# Fitting a nanobody to an actinomycete monooxygenase

How can a protein grip a surface where greasy side chains lie beside charged ones and exposed backbone? Nonpolar groups need close company, while polar groups need partners to replace the water they lose. A site formed by helices and strands of an antibiotic biosynthesis monooxygenase from Actinomycetes poses this problem to a nanobody. All structures and binding effects described here are computational predictions, not experimental measurements.

Target sequence: MYTFINRFTVSGDAAEFEGLLGKITEYMSRQPGFRSYKLYRSSNDPKVYVETAEWDDGGSHKQAVGRDGFRALVGPVMKLATAEPGPFELVSQQVG

Starting nanobody: EVQLVESGGGLVQPGGSLRLSCAASGYSVSRLNTGWYRQAPGKGREFVAAIEFDGKTLYADSVKGRFTISRDNSKNTVYLQMNSLRAEDTAVYYCAAFNVEGGLATYWGQGTQVTVSS

The predicted pose of the binder on its target:
């Protein structure tokens, strides 16, 4: 299990940003190893979004982001937001 | 390690021109998207222009027709030609790159000051 988390700061139109991420996610959901995706918007600062994605492994994620289909879709996000991506490991979990 | 070094900033009069350079290392400018953002005092960073891995260009509406982004793959360098400069173009200009492995990853240079003043 490979967890990818990315924090966006949106400077462009938020509806356009969400729409574009939707197109990217639709493409990524068809790639080998994709498991799940969530997009959150900060309640305190509506310019801030966080996405989380789960993949089978880091190799599957690396192959997906390396394909031309992904690369062709992500460029326009540069106009709308900046990003701070990274891989993460689950350290602890509690269920109530 | 990705490193981006900007140069070419300076003081210029309204209507004048400058050419910014971004020398990249740790990646090939033909493999990642590379672009320019700017930050004026008291404001957030705003997108200026980008050149995508396949050579397509993107521009903010405020600079279209005045600024041109280009690259030289043999020098691994991206350029921003800025013409017809206006006072509102005054800002620190940052080069940025997006890492393929991180999806929409952003790496930043240290910035170069552009001041448009009579």

Residues are numbered sequentially along each chain, not by an antibody scheme. Each variant makes one edit to the running best, initially the starting nanobody, and is compared with it.

## CDR1 and the target's helical face

What does Arg31→Met do? In CDR1, Arg31 sits close to the target's Arg71, which is also positively charged.

Prediction: Affinity is essentially unchanged, and the running best stays. Met31 removes the charge pairing and hydrogen-bonds to Arg71 through its backbone. The repulsion probably costs little, perhaps because water screens it.

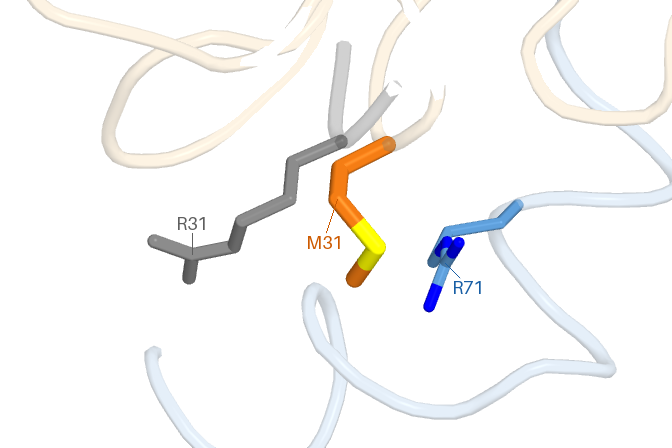
Arg31→Met beside the target's Arg71, with the old side chain gray, the new one orange and target residues blue. Here and below, any dashes link polar atoms that lie close in one sampled model; the discussion ignores those that don't recur across predictions.

How does Gly35→Asn fare? This CDR1 glycine only grazes the target's Met78.

Prediction: The calculation strongly disfavors it, and the edit is dropped. The variant has no reliable bound arrangement, so its contacts cannot be read. There may be little room for a side chain here.

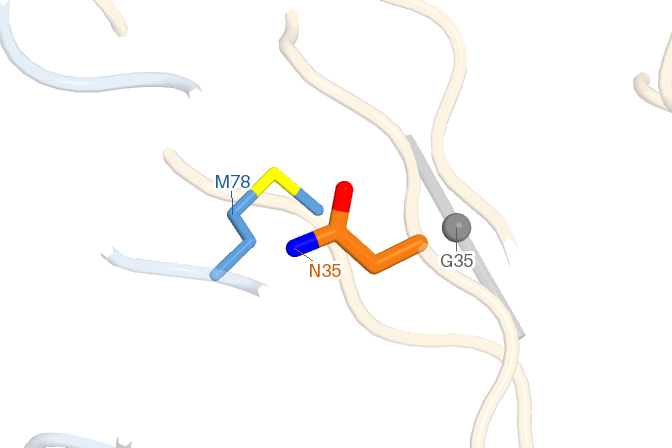
Gly35→Asn near the target's Met78, with the variant laid onto the earlier design's pose.

## The hydrophobic patch and its rim

What follows from Leu104→Met? In CDR3, Leu104 lies against the target's Phe8, on a strand, and Val74 and Val77, on a helix.

Prediction: The variant is predicted to bind more tightly and becomes the running best. Met104 keeps these partners and adds a hydrogen bond from its backbone to the target's Asn6. Its flexible, unbranched side chain may fit more easily between helix and strand.

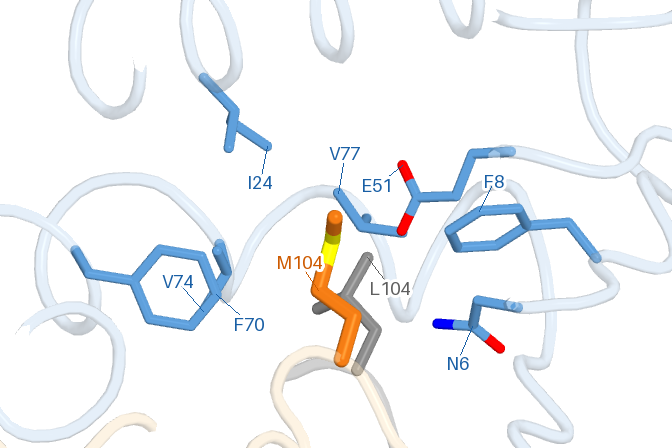
Leu104→Met among target residues including Asn6, Phe8, Val74 and Val77.

Does Glu52→Gly make a difference? Glu52, in CDR2, rests on the target's Gly75.

Prediction: The predicted effect is about neutral, and Glu52 stays. Gly52 makes no lasting contact, but the nanobody's Asn33 now touches Gly75 and hydrogen-bonds to the target backbone at Arg71, while its Phe53 reaches the target's Asp68. These neighbors may make up for the loss.

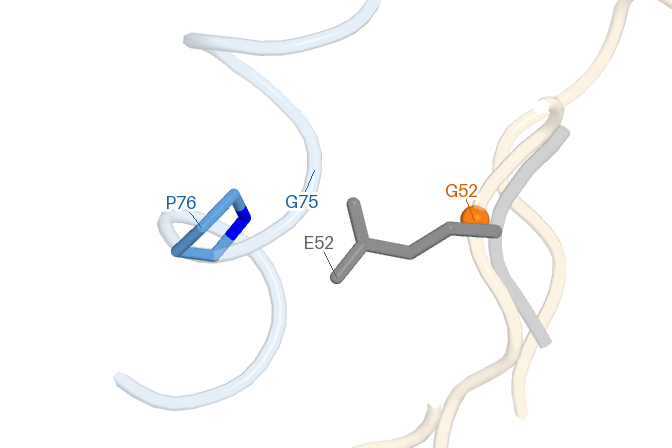
Glu52→Gly beside the target's Gly75 and Pro76.

What happens with Phe98→Thr? The ring of this CDR3 residue covers the target's Val74, Val77 and Met78.

Prediction: Predicted affinity falls, so Phe98 is kept. Thr98 holds only Met78. A short, partly polar side chain probably cannot span the nonpolar helix face as the ring does.

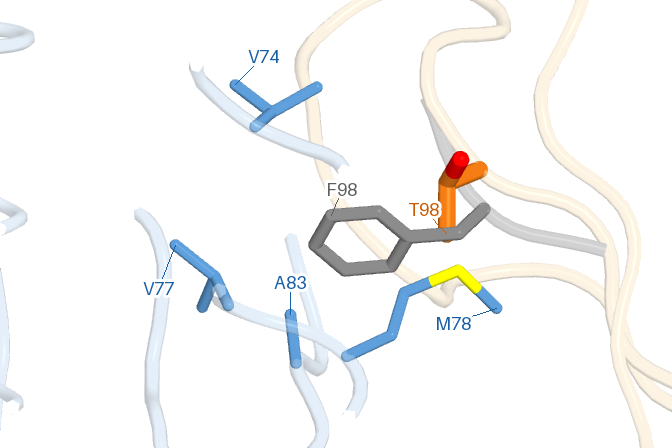
Phe98→Thr near the target's Val74, Val77 and Met78.

What about Gly35→Gln, at the CDR1 glycine that lightly brushes the target's Met78?

Prediction: The predicted effect is strongly negative, and Gly35 remains. As with asparagine, the model finds no convincing placement for the nanobody. Both results suggest crowding or an unsatisfied polar group, though neither offers contacts to confirm it.

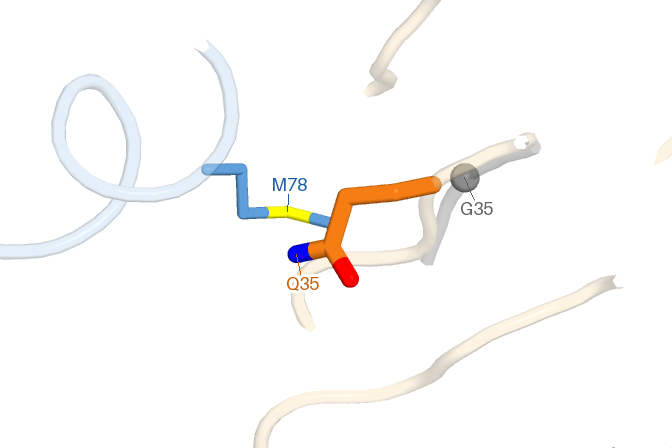
Gly35→Gln near the target's Met78, with the variant overlaid on the earlier design's pose.

## CDR3 between strand and helix

How does Ala105→Lys compare? Ala105, in CDR3, touches Pro85 on a target strand.

Prediction: It is favored by the calculation and joins Met104 in the running best. Lys105 still touches Pro85, while a backbone hydrogen bond that the nanobody's Arg31 had formed with the target's Arg71 disappears. The contacts do not explain the gain, although lysine can lay its hydrocarbon stem on a proline and leave its charge in water.

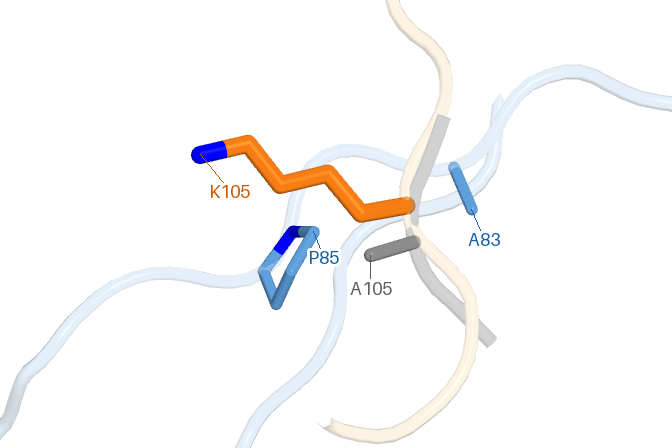
Ala105→Lys beside the target's Ala83 and Pro85.

What is the effect of Phe98→Arg? In the running best, Phe98 leans on the target's Val77 and Met78.

Prediction: Predicted affinity falls sharply, and the edit is set aside. Arg98 keeps Met78 and hydrogen-bonds to the target backbone at Ala81, but misses Val77. Elsewhere in CDR3, Val100 loses the target's Val74, Met104 its bond to Asn6, and Thr106 its packing against Thr82. The new bond seems poor compensation for a charge on a greasy surface and a disturbed loop.

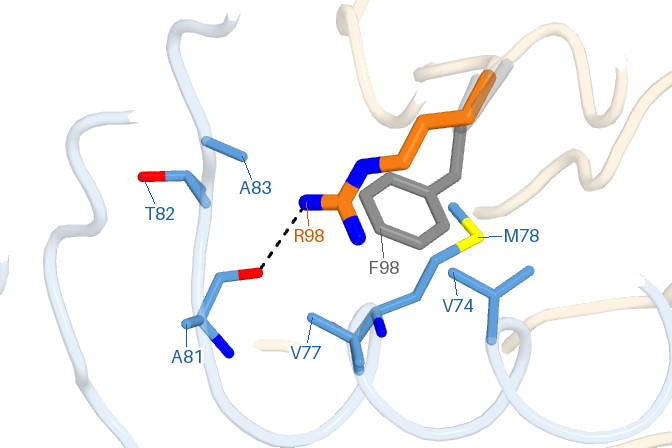
Phe98→Arg with target residues including Val77, Met78 and Ala81.

And Phe98→Val, which puts a small hydrocarbon in place of the ring touching the target's Val77 and Met78?

Prediction: This variant is predicted to bind much more weakly, so Phe98 stays. Val98 reaches only Met78. The nanobody's Met104 loses its bond to Asn6, and its Thr106 loses both the Thr82 contact and a backbone-to-backbone hydrogen bond with the target's Ala83. Being nonpolar is apparently not enough, and the ring may also brace the loop.

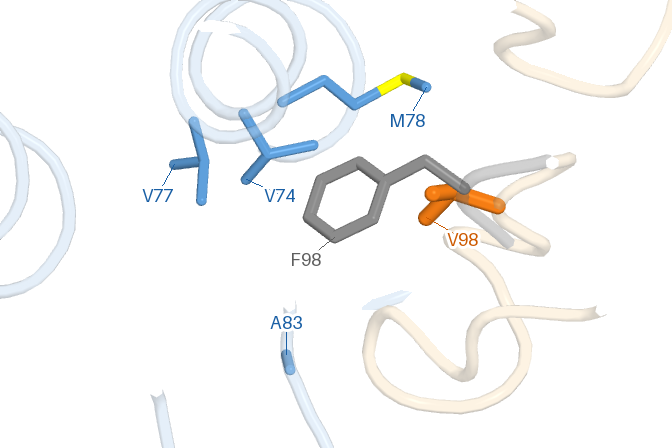
Phe98→Val near the target's Val77, Met78 and Ala83.

What comes of Lys105→Trp, where the CDR3 lysine lies against the target's Pro85?

Prediction: The calculation strongly disfavors the variant, and Lys105 is retained. Trp105 also touches Pro85, but its neighbor Thr106 loses contact with the target's Thr82. Aromatic rings often stack well on proline, yet this bulky one may shift the loop along the strand.

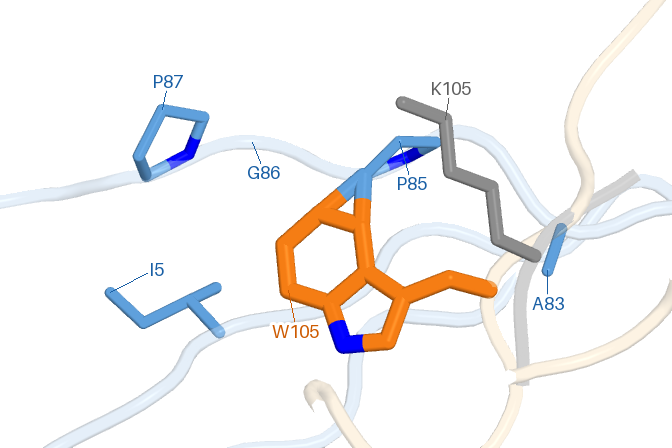
Lys105→Trp with target residues including Ala83, Pro85 and Pro87.

What does Met104→Leu do with Lys105 present? Met104 touches the target's Phe8, Val74 and Val77, and its backbone bonds to Asn6.

Prediction: The predicted effect is negative, so Met104 stays. Leu104 keeps Phe8 and Val74 but trades Val77 for Phe70, and the nanobody's Arg31 regains its backbone bond to Arg71. The Asn6 bond survives too, which suggests that methionine's advantage lies in side-chain fit more than in that bond.

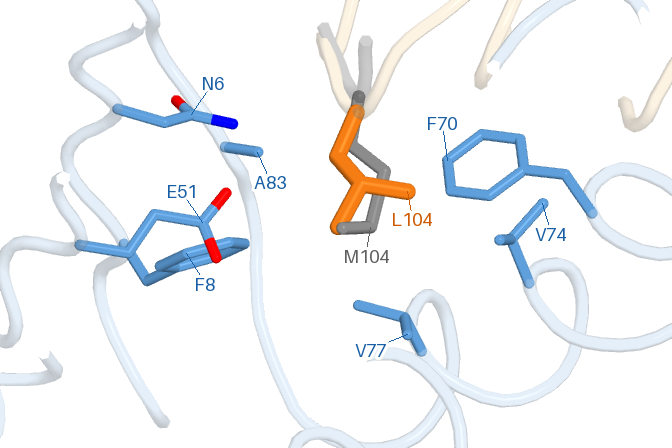
Met104→Leu among target residues including Phe8, Phe70, Val74 and Val77.

How does Phe98→Trp fare, enlarging the ring that meets the target's Val77 and Met78?

Prediction: Predicted affinity drops steeply, and the running best is unchanged. Trp98 touches only Met78, and the nanobody's Met104 loses its bond to Asn6. Smaller, charged and larger replacements all lose Val77, so phenylalanine's particular size and shape probably matter.

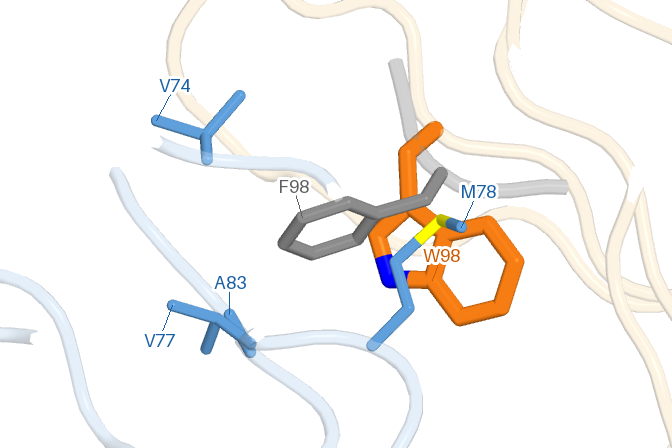
Phe98→Trp beside the target's Val74, Val77 and Met78.

## Around the target's Phe70 and Arg71

What happens with Val100→Ala? In CDR3, Val100 contacts the target's Phe70, Arg71 and Val74.

Prediction: Predicted affinity rises, and this variant becomes the running best. Ala100 keeps Phe70 and Arg71 but gives up Val74, while the nanobody's Met104 gains Phe70. Trimming one side chain may let another settle more fully into the hydrophobic patch.

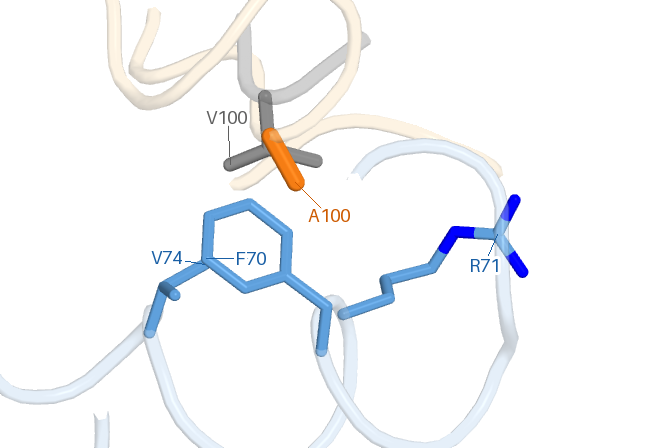
Val100→Ala next to the target's Phe70, Arg71 and Val74.

What does Arg31→Glu do, reversing the CDR1 charge that sits near the target's positive Arg71?

Prediction: The calculation has no clear preference, and Arg31 stays. Glu31 makes a backbone hydrogen bond to Arg71 but no salt bridge, and the nanobody's Tyr37 gains contact with Met78. With positive, neutral and negative residues faring alike, charge here seems to matter little.

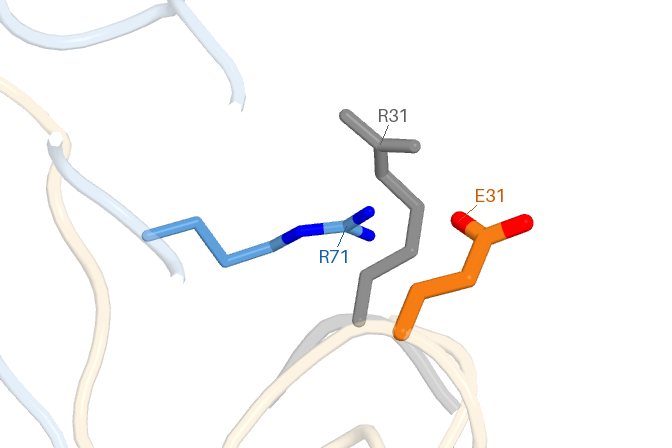
Arg31→Glu beside the target's Arg71.

How does Met104→Ile compare? Met104 now touches the target's Phe8, Phe70, Val74 and Val77, with its backbone bonded to Asn6.

Prediction: The variant is predicted to bind far more weakly and is not kept. Ile104 preserves the Asn6 bond but exchanges Val77 for Ala83, and the nanobody's Phe98 loses Val74. Branching next to the backbone probably suits this space less well than methionine's pliable chain.

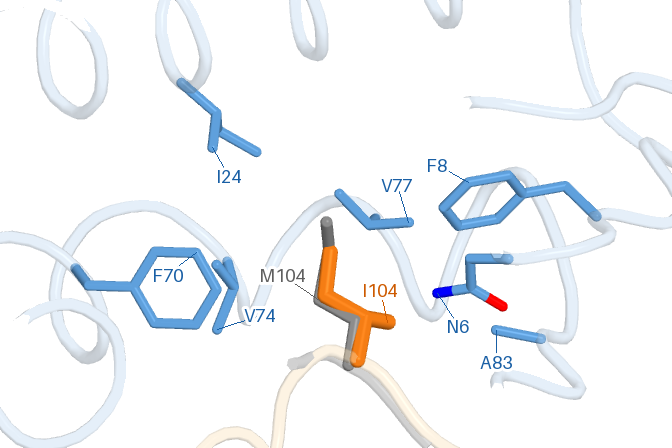
Met104→Ile among target residues including Phe8, Phe70, Val77 and Ala83.

What follows from Gly103→Tyr? This CDR3 glycine hydrogen-bonds through its backbone to the target's Asn6.

Prediction: The predicted effect is strongly negative, so Gly103 remains. Tyr103 keeps that bond and reaches the target's Phe4, Val65 and Phe70. However, the nanobody's Met104 loses its own Asn6 bond, and its Phe53 loses the target's Ala72. The ring may gain its contacts by straining a loop that relies on glycine's flexibility.

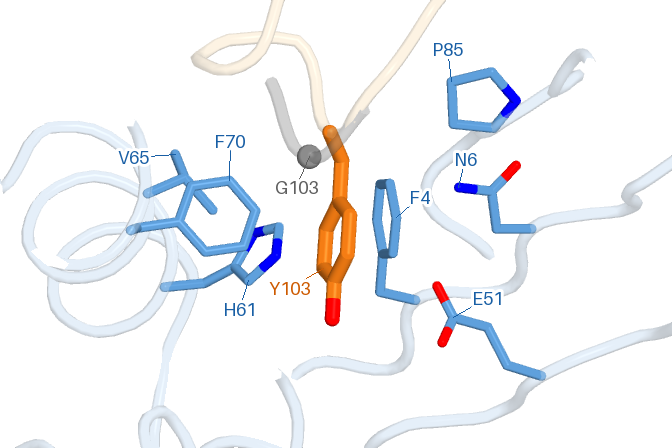
Gly103→Tyr with target residues including Phe4, Asn6, Val65 and Phe70.

## The surface facing the target's Met78

What is the effect of Ala50→Thr? Ala50, in CDR2, sits against the target's Met78.

Prediction: It is heavily disfavored by the calculation, and Ala50 is kept. Thr50 still touches Met78, as Tyr37 now does. But the nanobody's Phe53 loses Ala72, its Met104 loses Phe70, and its Arg31 is no longer near Arg71. Such scattered changes suggest that the extra bulk nudges the whole nanobody out of position.

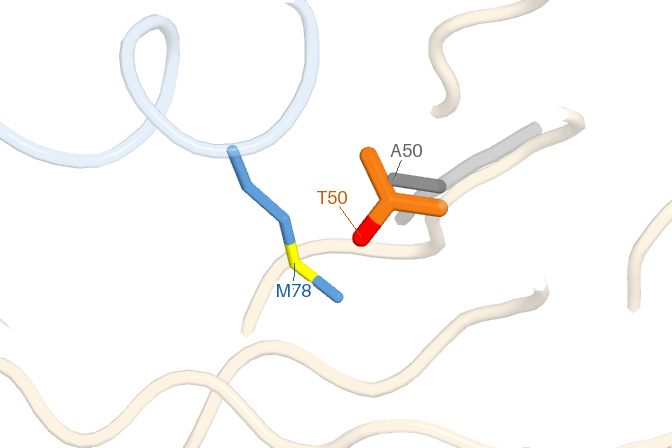
Ala50→Thr against the target's Met78.

What about Ala96→Lys? At the base of CDR3, Ala96 makes only faint contact with the target's Met78.

Prediction: Predicted affinity falls, and Ala96 stays. Lys96 lies against Met78 and hydrogen-bonds to the target backbone at Met78 and Ala81. Meanwhile the nanobody's Tyr37 loses Thr82, its Phe53 loses Ala72, and its Met104 loses the Asn6 bond. Accommodating a long, charged side chain probably costs more than the new bonds repay.

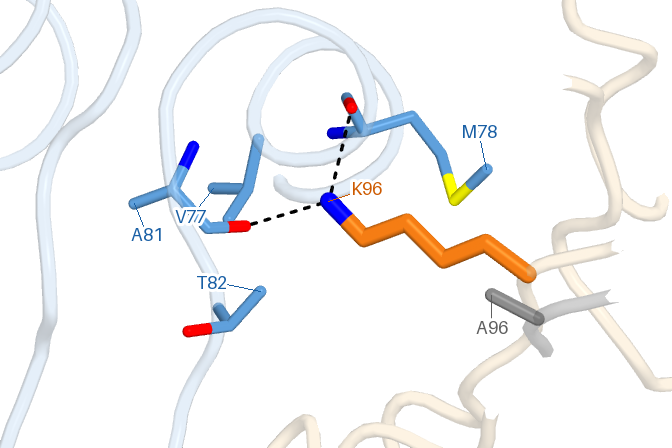
Ala96→Lys near the target's Val77, Met78, Ala81 and Thr82.

## The complex as a whole

The best design overall carries Val100→Ala + Leu104→Met + Ala105→Lys. It is predicted to bind much more tightly than the starting nanobody, and its interface is modelled with confidence.

Its sequence: EVQLVESGGGLVQPGGSLRLSCAASGYSVSRLNTGWYRQAPGKGREFVAAIEFDGKTLYADSVKGRFTISRDNSKNTVYLQMNSLRAEDTAVYYCAAFNAEGGMKTYWGQGTQVTVSS

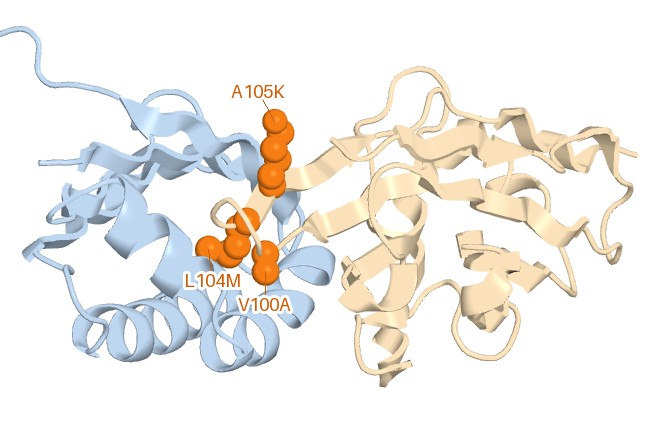
The whole final complex, with the target pale blue, the nanobody pale orange and side chains that differ from the start as orange spheres.

What does this target want from a binder? The predictions favor closely fitted nonpolar cover for its Phe8, Phe70, Val74, Val77 and Met78. CDR3 supplies much of this through a flexible methionine at 104 and a phenylalanine at 98, with a small alanine beside them at 100. Around the target's Met78, the calculation prefers the nanobody's small Gly35, Ala50 and Ala96 to the replacements tried.

Along the target's strands, the preferred design bonds to Asn6 through the backbones of Gly103 and Met104, and to the Ala83 backbone through Thr106. Lysine is favored at 105, against Pro85. Other modelled contacts are untested by edits: the nanobody's Tyr37 and Trp108 meet Thr82, its Phe47 meets Met78 and Lys79, its Phe53 meets Arg71 and Ala72, and its Glu101 forms a salt bridge with Arg71. Nanobody positions 31 and 52 appear tolerant.

The predictions argue against branched residues at 104, large rings at 103 or 105, replacing Phe98, and crowding the target's Met78 with polar side chains. They favor preserving the fit of the whole loop over adding a contact that displaces its neighbors.